Nanobody variants against a bacterial YHS domain protein

The site on this bacterial YHS domain protein poses a problem of mixed chemistry: a helix displays small alanines and an isoleucine among long, charged side chains. A binder must cover the low nonpolar patches while leaving the neighboring charges solvated or paired. All structures and binding outcomes here are predicted by computation, and none is measured.

Target: MSVSLSRRQILLGAAALSVLPNVALAKDAIFTARRGRLPVGDHFAIRGYDPVAYFDGAAMAGDDAITAEWNGVLWSFSSEANRARFIAEPEAFAPQYGGYCAWAVAQGYTAPIDPEAWRVVDNRLYLNANRSVQQRWEADIPGFIARANENWPGVLN

Starting nanobody (VHH): QVQLQESGGGLVQPGGSLRLSCIASGRTFGISFYGWFRQVPGKERTFVSGIITESGSTYYVNSVKGRFTISRDRAKNTVYLQMNSLKPEDTAVYYCAAIDLEKQKVYWGQGTQVTVSS

Here is the predicted structure of the unmutated complex.
Amino acid sequence: MSVSLSRRQILLGAAALSVLPNVALAKDAIFTARRGRLPVGDHFAIRGYDPVAYFDGAAMAGDDAITAEWNGVLWSFSSEANRARFIAEPEAFAPQYGGYCAWAVAQGYTAPIDPEAWRVVDNRLYLNANRSVQQRWEADIPGFIARANENWPGVLN
Amino acid sequence: QVQLQESGGGLVQPGGSLRLSCIASGRTFGISFYGWFRQVPGKERTFVSGIITESGSTYYVNSVKGRFTISRDRAKNTVYLQMNSLKPEDTAVYYCAAIDLEKQKVYWGQGTQVTVSS
């Protein structure tokens, strides 16, 4: 089974364990970033966009005063009602693949996103790196989702 | 620490009206938001309407704007959903939720069935 962590993946004696995380190289489970180009400030999921507003048909920046913590990261909302909706059912609104680029995950890696490159498919939110990548992803949505589902969350290692 | 009991559901014809009630009891001091949600069998529960306790501000999903009105009677510790111009697609179990936003704690009622059919 697994190997030791010293040289990164040196043999640990092949133990099955090992459910111990490989923290040296694992990516964060949820992508976060500061809003805009600010040199300071909190990191937010979806670069500070409201995850709930997408399900009402709009990409909307959240308000720094309207936030919640979920899964160890900070989320921002454009209204107190949207914060309440997220708190009630966070998994209904959180983006797939930890909010990393859906096209990239389908290719076997993680990439940051543009909050304006989005689509809700079957009541699930998908984000992409930019408009060009979004168009590429939209050429075969079921195929890219299927591939990304096979790679997620293993792609974080 | 918060209990919610919904009532007022039932069978109604298209175009009809119903008023749902949600009586809150227990330690309601910290509740920041009351909401109505609905669930069709086999589907996820979805937001319908909500009210912020401090400001009284109200929110509605687009499919019910102009037809549904949320209100609150603070003295009776009761939240209402007045549902007018009902459509078959409004058929669902309606749940009341009370949310303590500071503690991120949600309390749910047991639900009341609304059926809109000709």

Numbering is sequential along each chain, with no antibody scheme applied. At the start, the binder's CDRs and framework both lie against the target helix spanning E80 to A88. Binder Q104 reaches an adjacent strand, while binder E44 and R45 form salt bridges with target R124 and E89. Each variant is compared with the parent, the best design so far.

Variant 1. F to Y at position 33, in CDR1, is predicted to destabilize the complex severely. The parent's phenyl ring rests on target A81 and A84, whereas the tyrosine variant cannot be placed reliably. The added hydroxyl may lack room or a polar partner against these methyl groups.

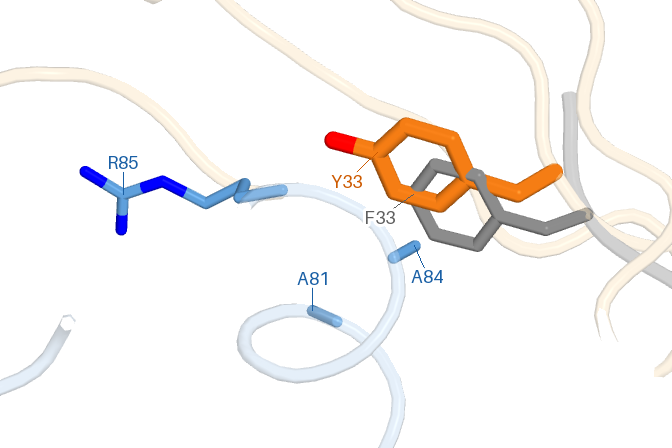
F to Y at position 33 near target A81, A84 and R85, with the old side chain gray, the new one orange and target residues blue. Here and below, any dashes link polar atoms that lie close in one sampled model; the text goes by what most predictions agree on, which may be fewer bonds.

Variant 2. With Y to R at position 59 (CDR2) and L to G at position 101 (CDR3), predicted binding is much weaker. In the parent, Y59 covers target A81, and L101 meets target R83 and A84. No dependable binding mode remains. Either a charge beside alanine or the loss of the leucine side chain could be responsible.

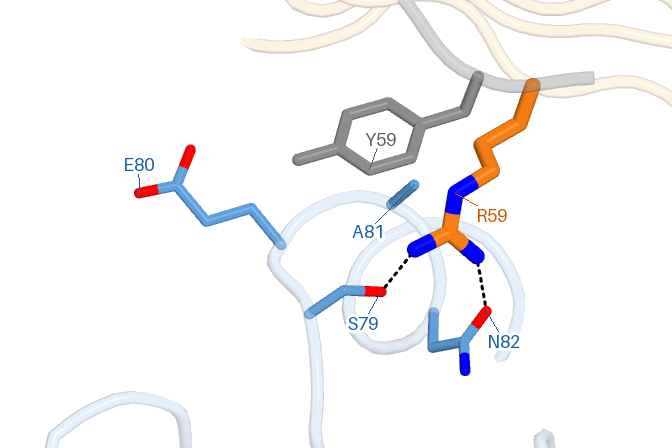
Y to R at position 59, with target S79, E80, A81 and N82.

Variant 3. I to L at position 52, in CDR2, improves the modelled interface. Both isomers touch target E80, and binder W108 now also reaches target E89. Moving the branch point outward may fit the glutamate's methylene groups better. This variant becomes the parent.

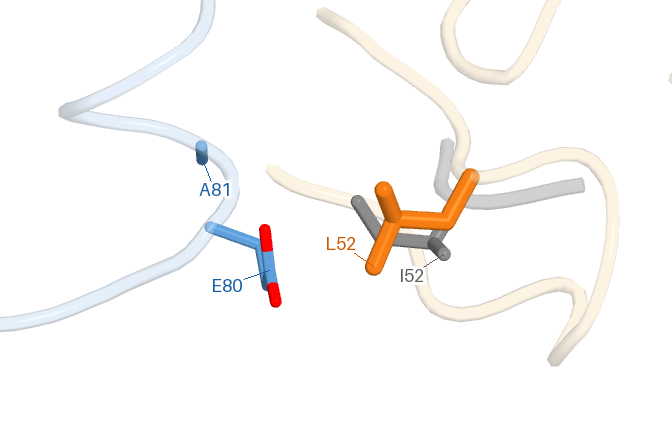
I to L at position 52, with target E80 and A81.

Variant 4. Q to I at position 104, in CDR3, is far inferior by the score. The glutamine lies against target A68 and I87 and hydrogen-bonds to the backbone of target E69. Isoleucine's side chain cannot make that bond, which may matter in this loop setting, but the variant's placement is too uncertain to tell.

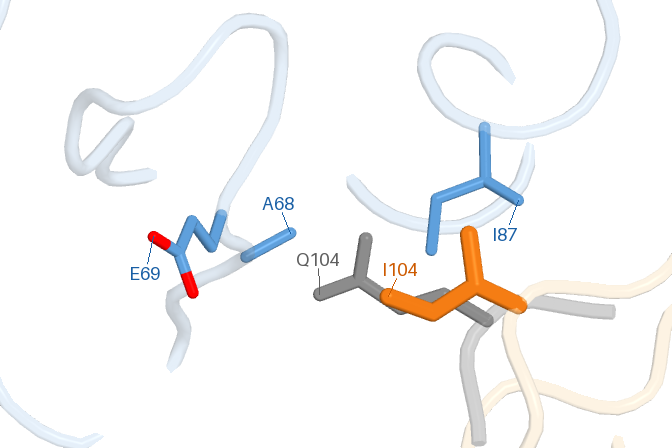
Q to I at position 104, with target A68, E69 and I87.

Variant 5. S to N at position 57 (CDR2), with K to R at position 105 and V to A at position 106 (both CDR3), is predicted to impair binding. Position 57 has no consistent target contact either way, and R105 only grazes target I87. Shortening residue 106 keeps target A88 but gives up I87. Binder I99 picks up both, while binder R45 loses its packing against target E89. The lost packing may outweigh the gains, though no single mutation can be blamed.

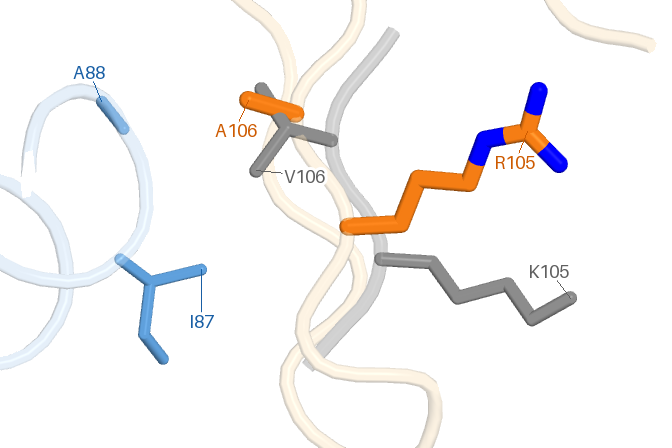
V to A at position 106 and K to R at position 105, with target I87 and A88.

Variant 6. The mutations are L to Y at position 52, I to V at position 99 (CDR3) and L to W at position 101, and the modelled interface deteriorates sharply. The parent's residues touch target E80, A84 and R83 between them, but the variant finds no reliable orientation. Two large rings could crowd the helix; the valine's effect cannot be separated from theirs.

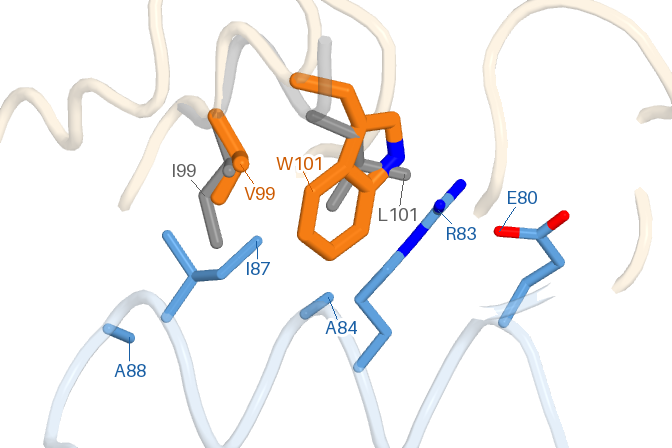
L to W at position 101 and I to V at position 99, superimposed on the parent's pose, with target E80, R83, A84, I87 and A88.

Variant 7. L to T at position 101 together with Q to I at position 104 is predicted to stabilize the complex. T101 keeps target R83 and A84 and adds I87, which binder I99 also reaches. I104 retains target A68 and I87 and exchanges the backbone hydrogen bond for packing against E69. The same isoleucine fares badly in variant 4, so its effect depends on position 101. Perhaps the smaller threonine lets CDR3 settle around target I87. Both mutations pass into the new parent.

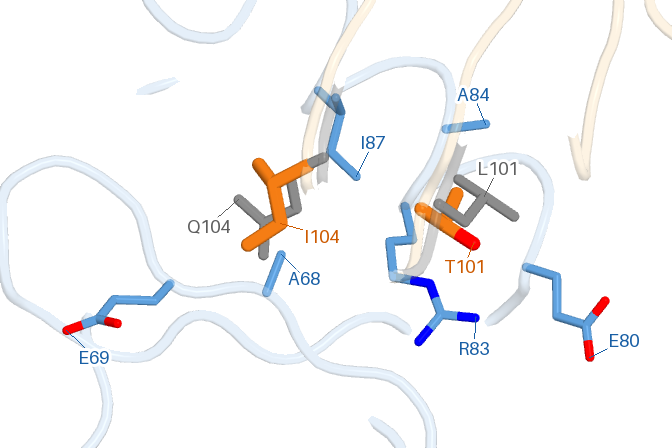
Q to I at position 104 and L to T at position 101, with target A68, E69, E80, R83, A84 and I87.

Variant 8. Three CDR3 mutations, I to S at position 99, I to G at position 104 and K to D at position 105, leave predicted binding far weaker. In the parent, the isoleucines together cover target A68, E69, A84 and I87, while K105 just brushes I87. The variant has no well-defined placement, plausibly because so much nonpolar surface is removed, although the charge reversal may contribute.

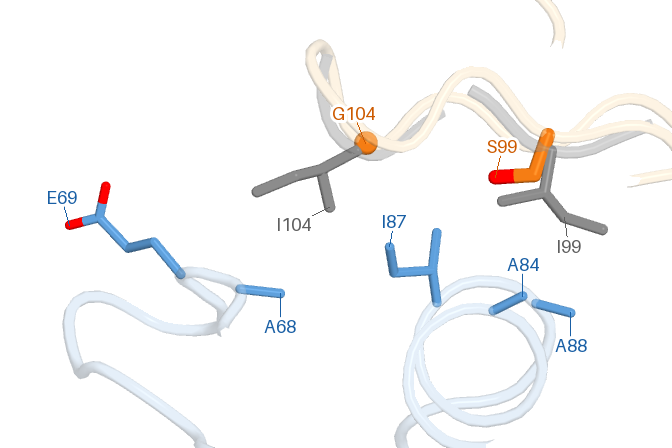
I to S at position 99 and I to G at position 104, overlaid on the parent's pose, with target A68, E69, A84, I87 and A88.

Variant 9. Combining F to I at position 33, Y to M at position 59 and I to D at position 99 is predicted to impair binding greatly. The original residues cover target A81, A84 and I87, and without them the model settles on no trustworthy arrangement. Burying aspartate against A84 and I87 would be costly, but the loss of either ring could also matter.

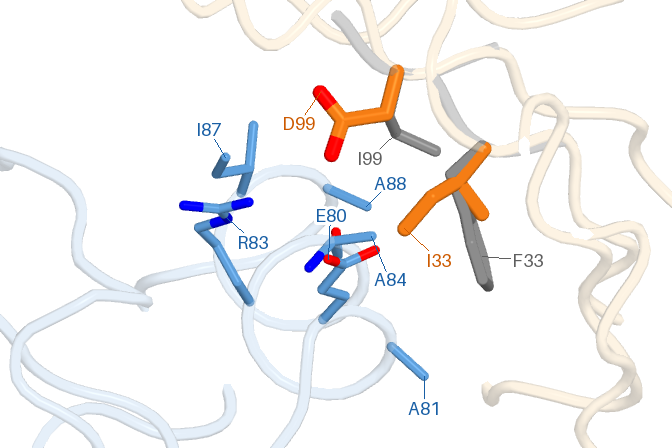
I to D at position 99 and F to I at position 33, superimposed on the parent's pose, with target E80, A81, R83, A84, I87 and A88.

Variant 10. F to H at position 33 with L to F at position 52 is about level by the score. H33 keeps target A84 but loses A81, F52 still meets target E80, and binder T101 loses target R83. Histidine's flat ring may stand in for phenylalanine, or the mutations may offset each other. The parent is retained.

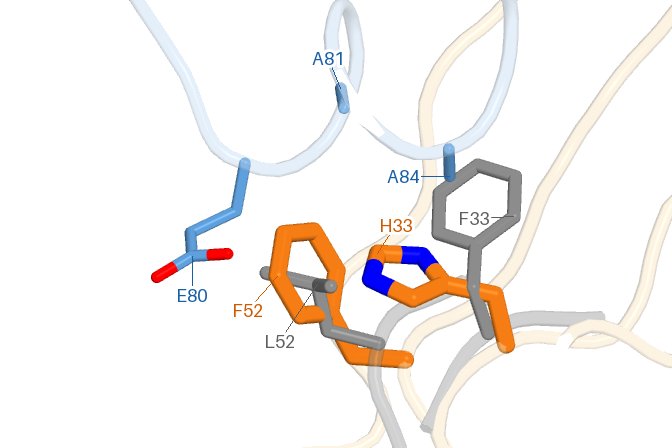
F to H at position 33 and L to F at position 52, with target E80, A81 and A84.

Variant 11. With Y to V at position 59, I to V at position 99 and V to A at position 106, predicted binding is stronger. Each smaller residue keeps its target partners: A81 for V59, A84 and I87 for V99, and A88 for A106. Binder F37 loses target A88. Less bulk may seat the helix more comfortably, though the contacts do not explain the gain. V99 and A106 also occur in poorer variants, so the credit belongs to the set, which is carried forward.

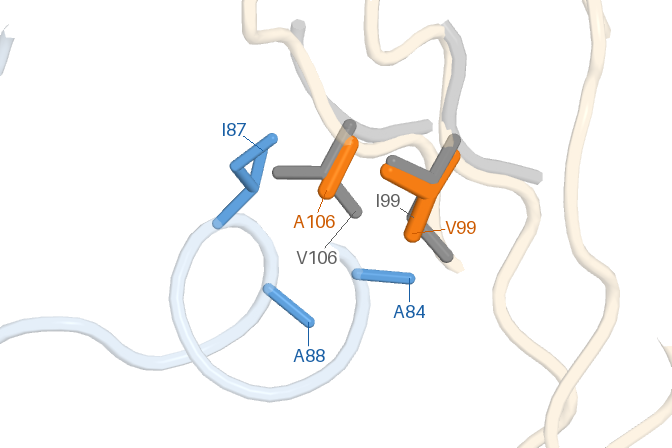
I to V at position 99 and V to A at position 106, with target A84, I87 and A88.

Variant 12. L to H at position 52 plus I to L at position 104 is predicted to destabilize the complex substantially. H52 keeps target E80 and adds A81, while L104 touches target A68, E69 and I87 just as isoleucine does. These contacts leave the decline unexplained; a polar ring against alanine or altered branching at 104 might be the cause.

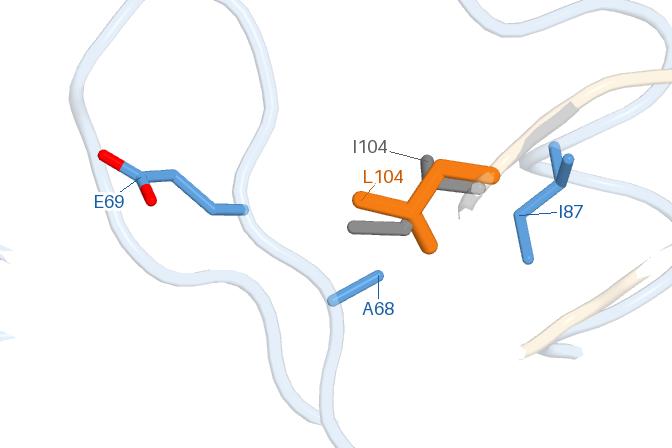
I to L at position 104, with target A68, E69 and I87.

Variant 13. Reverting V to Y at position 59, T to L at position 101 and I to Q at position 104 is inferior by the score. Y59 still touches target A81. Q104 keeps target A68 and I87 and regains the hydrogen bond to the E69 backbone, while L101 holds target R83 but loses I87. The restored bond evidently does not compensate for the other changes.

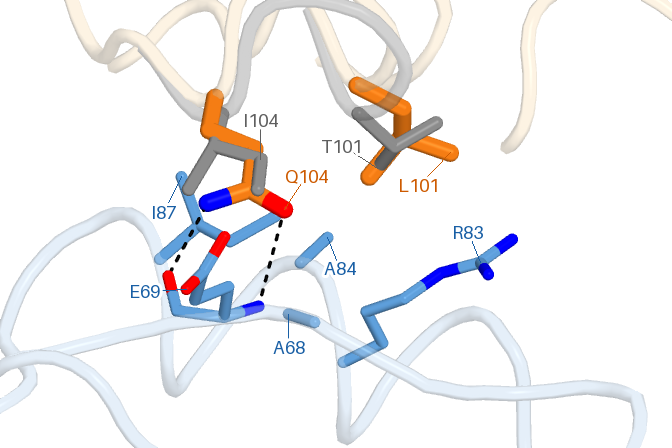
I to Q at position 104 and T to L at position 101, with target A68, E69, R83, A84 and I87.

Variant 14. On changing F to T at position 33, L to R at position 52 and I to M at position 104, the modelled interface deteriorates drastically. The parent's contacts with target A81 and A84, E80, and A68, E69 and I87 give way to an uncertain placement. Arginine might in principle pair with E80, but no benefit shows alongside the missing ring and more flexible methionine.

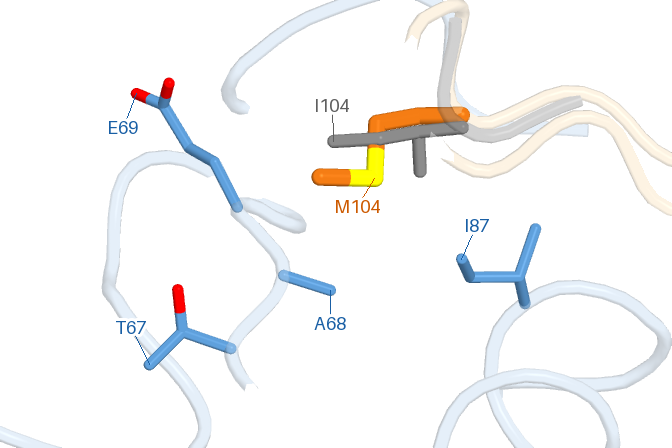
I to M at position 104, with target T67, A68, E69 and I87.

Variant 15. F to L at position 33 with L to F at position 52 makes predicted binding much weaker. L33 keeps target A84 but loses A81, which F52 now touches along with E80, and binder F37 regains target A88. F52 is tolerated beside H33 in variant 10, suggesting that position 33 needs a flat ring, although the two parents differ.

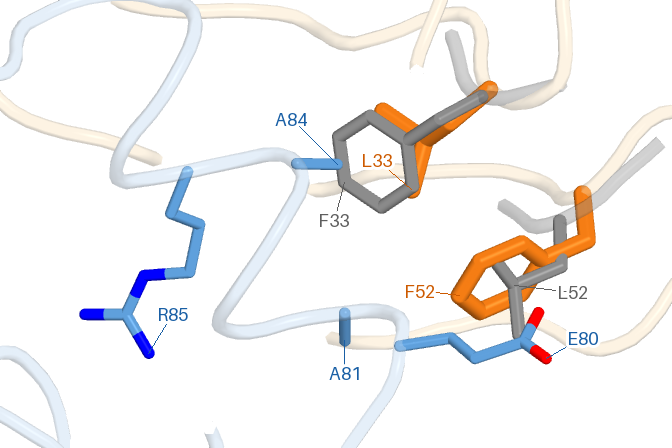
F to L at position 33 and L to F at position 52, with target E80, A81, A84 and R85.

The best design is variant 11, far superior to the start by the score and with a confidently predicted interface. It carries L52, V59, V99, T101, I104 and A106.

Final nanobody: QVQLQESGGGLVQPGGSLRLSCIASGRTFGISFYGWFRQVPGKERTFVSGILTESGSTVYVNSVKGRFTISRDRAKNTVYLQMNSLKPEDTAVYYCAAVDTEKIKAYWGQGTQVTVSS

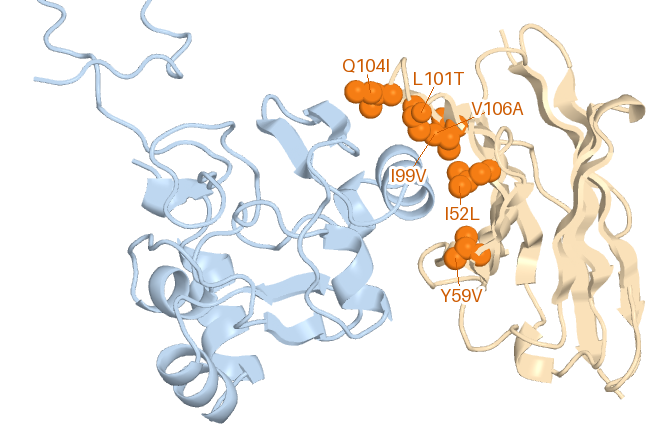
The final complex, with the target pale blue, the binder pale orange and side chains that differ from the start as orange spheres.

The predictions favor close, mostly nonpolar coverage of the target helix. Binder position 33 suits a flat ring over target A81 and A84, preferably phenylalanine, and position 52 suits leucine against target E80. The compact set of V59, V99 and A106 covers target A81, A84, I87 and A88. Binder T101 and I104 are favored as a pair around target I87, linking the helix to strand residues A68 and E69. The framework, never varied, supplies F47 against target R85, F37 and W108 at the helix end, and salt bridges from E44 and R45 to target R124 and E89.

The predictions disfavor tyrosine at 33, and isoleucine at 104 while 101 is leucine. With less certainty, since these changes come in groups, they also argue against non-aromatic residues at 33, charges facing the alanines, glycine or tryptophan at 101, and leucine, methionine or glycine at 104.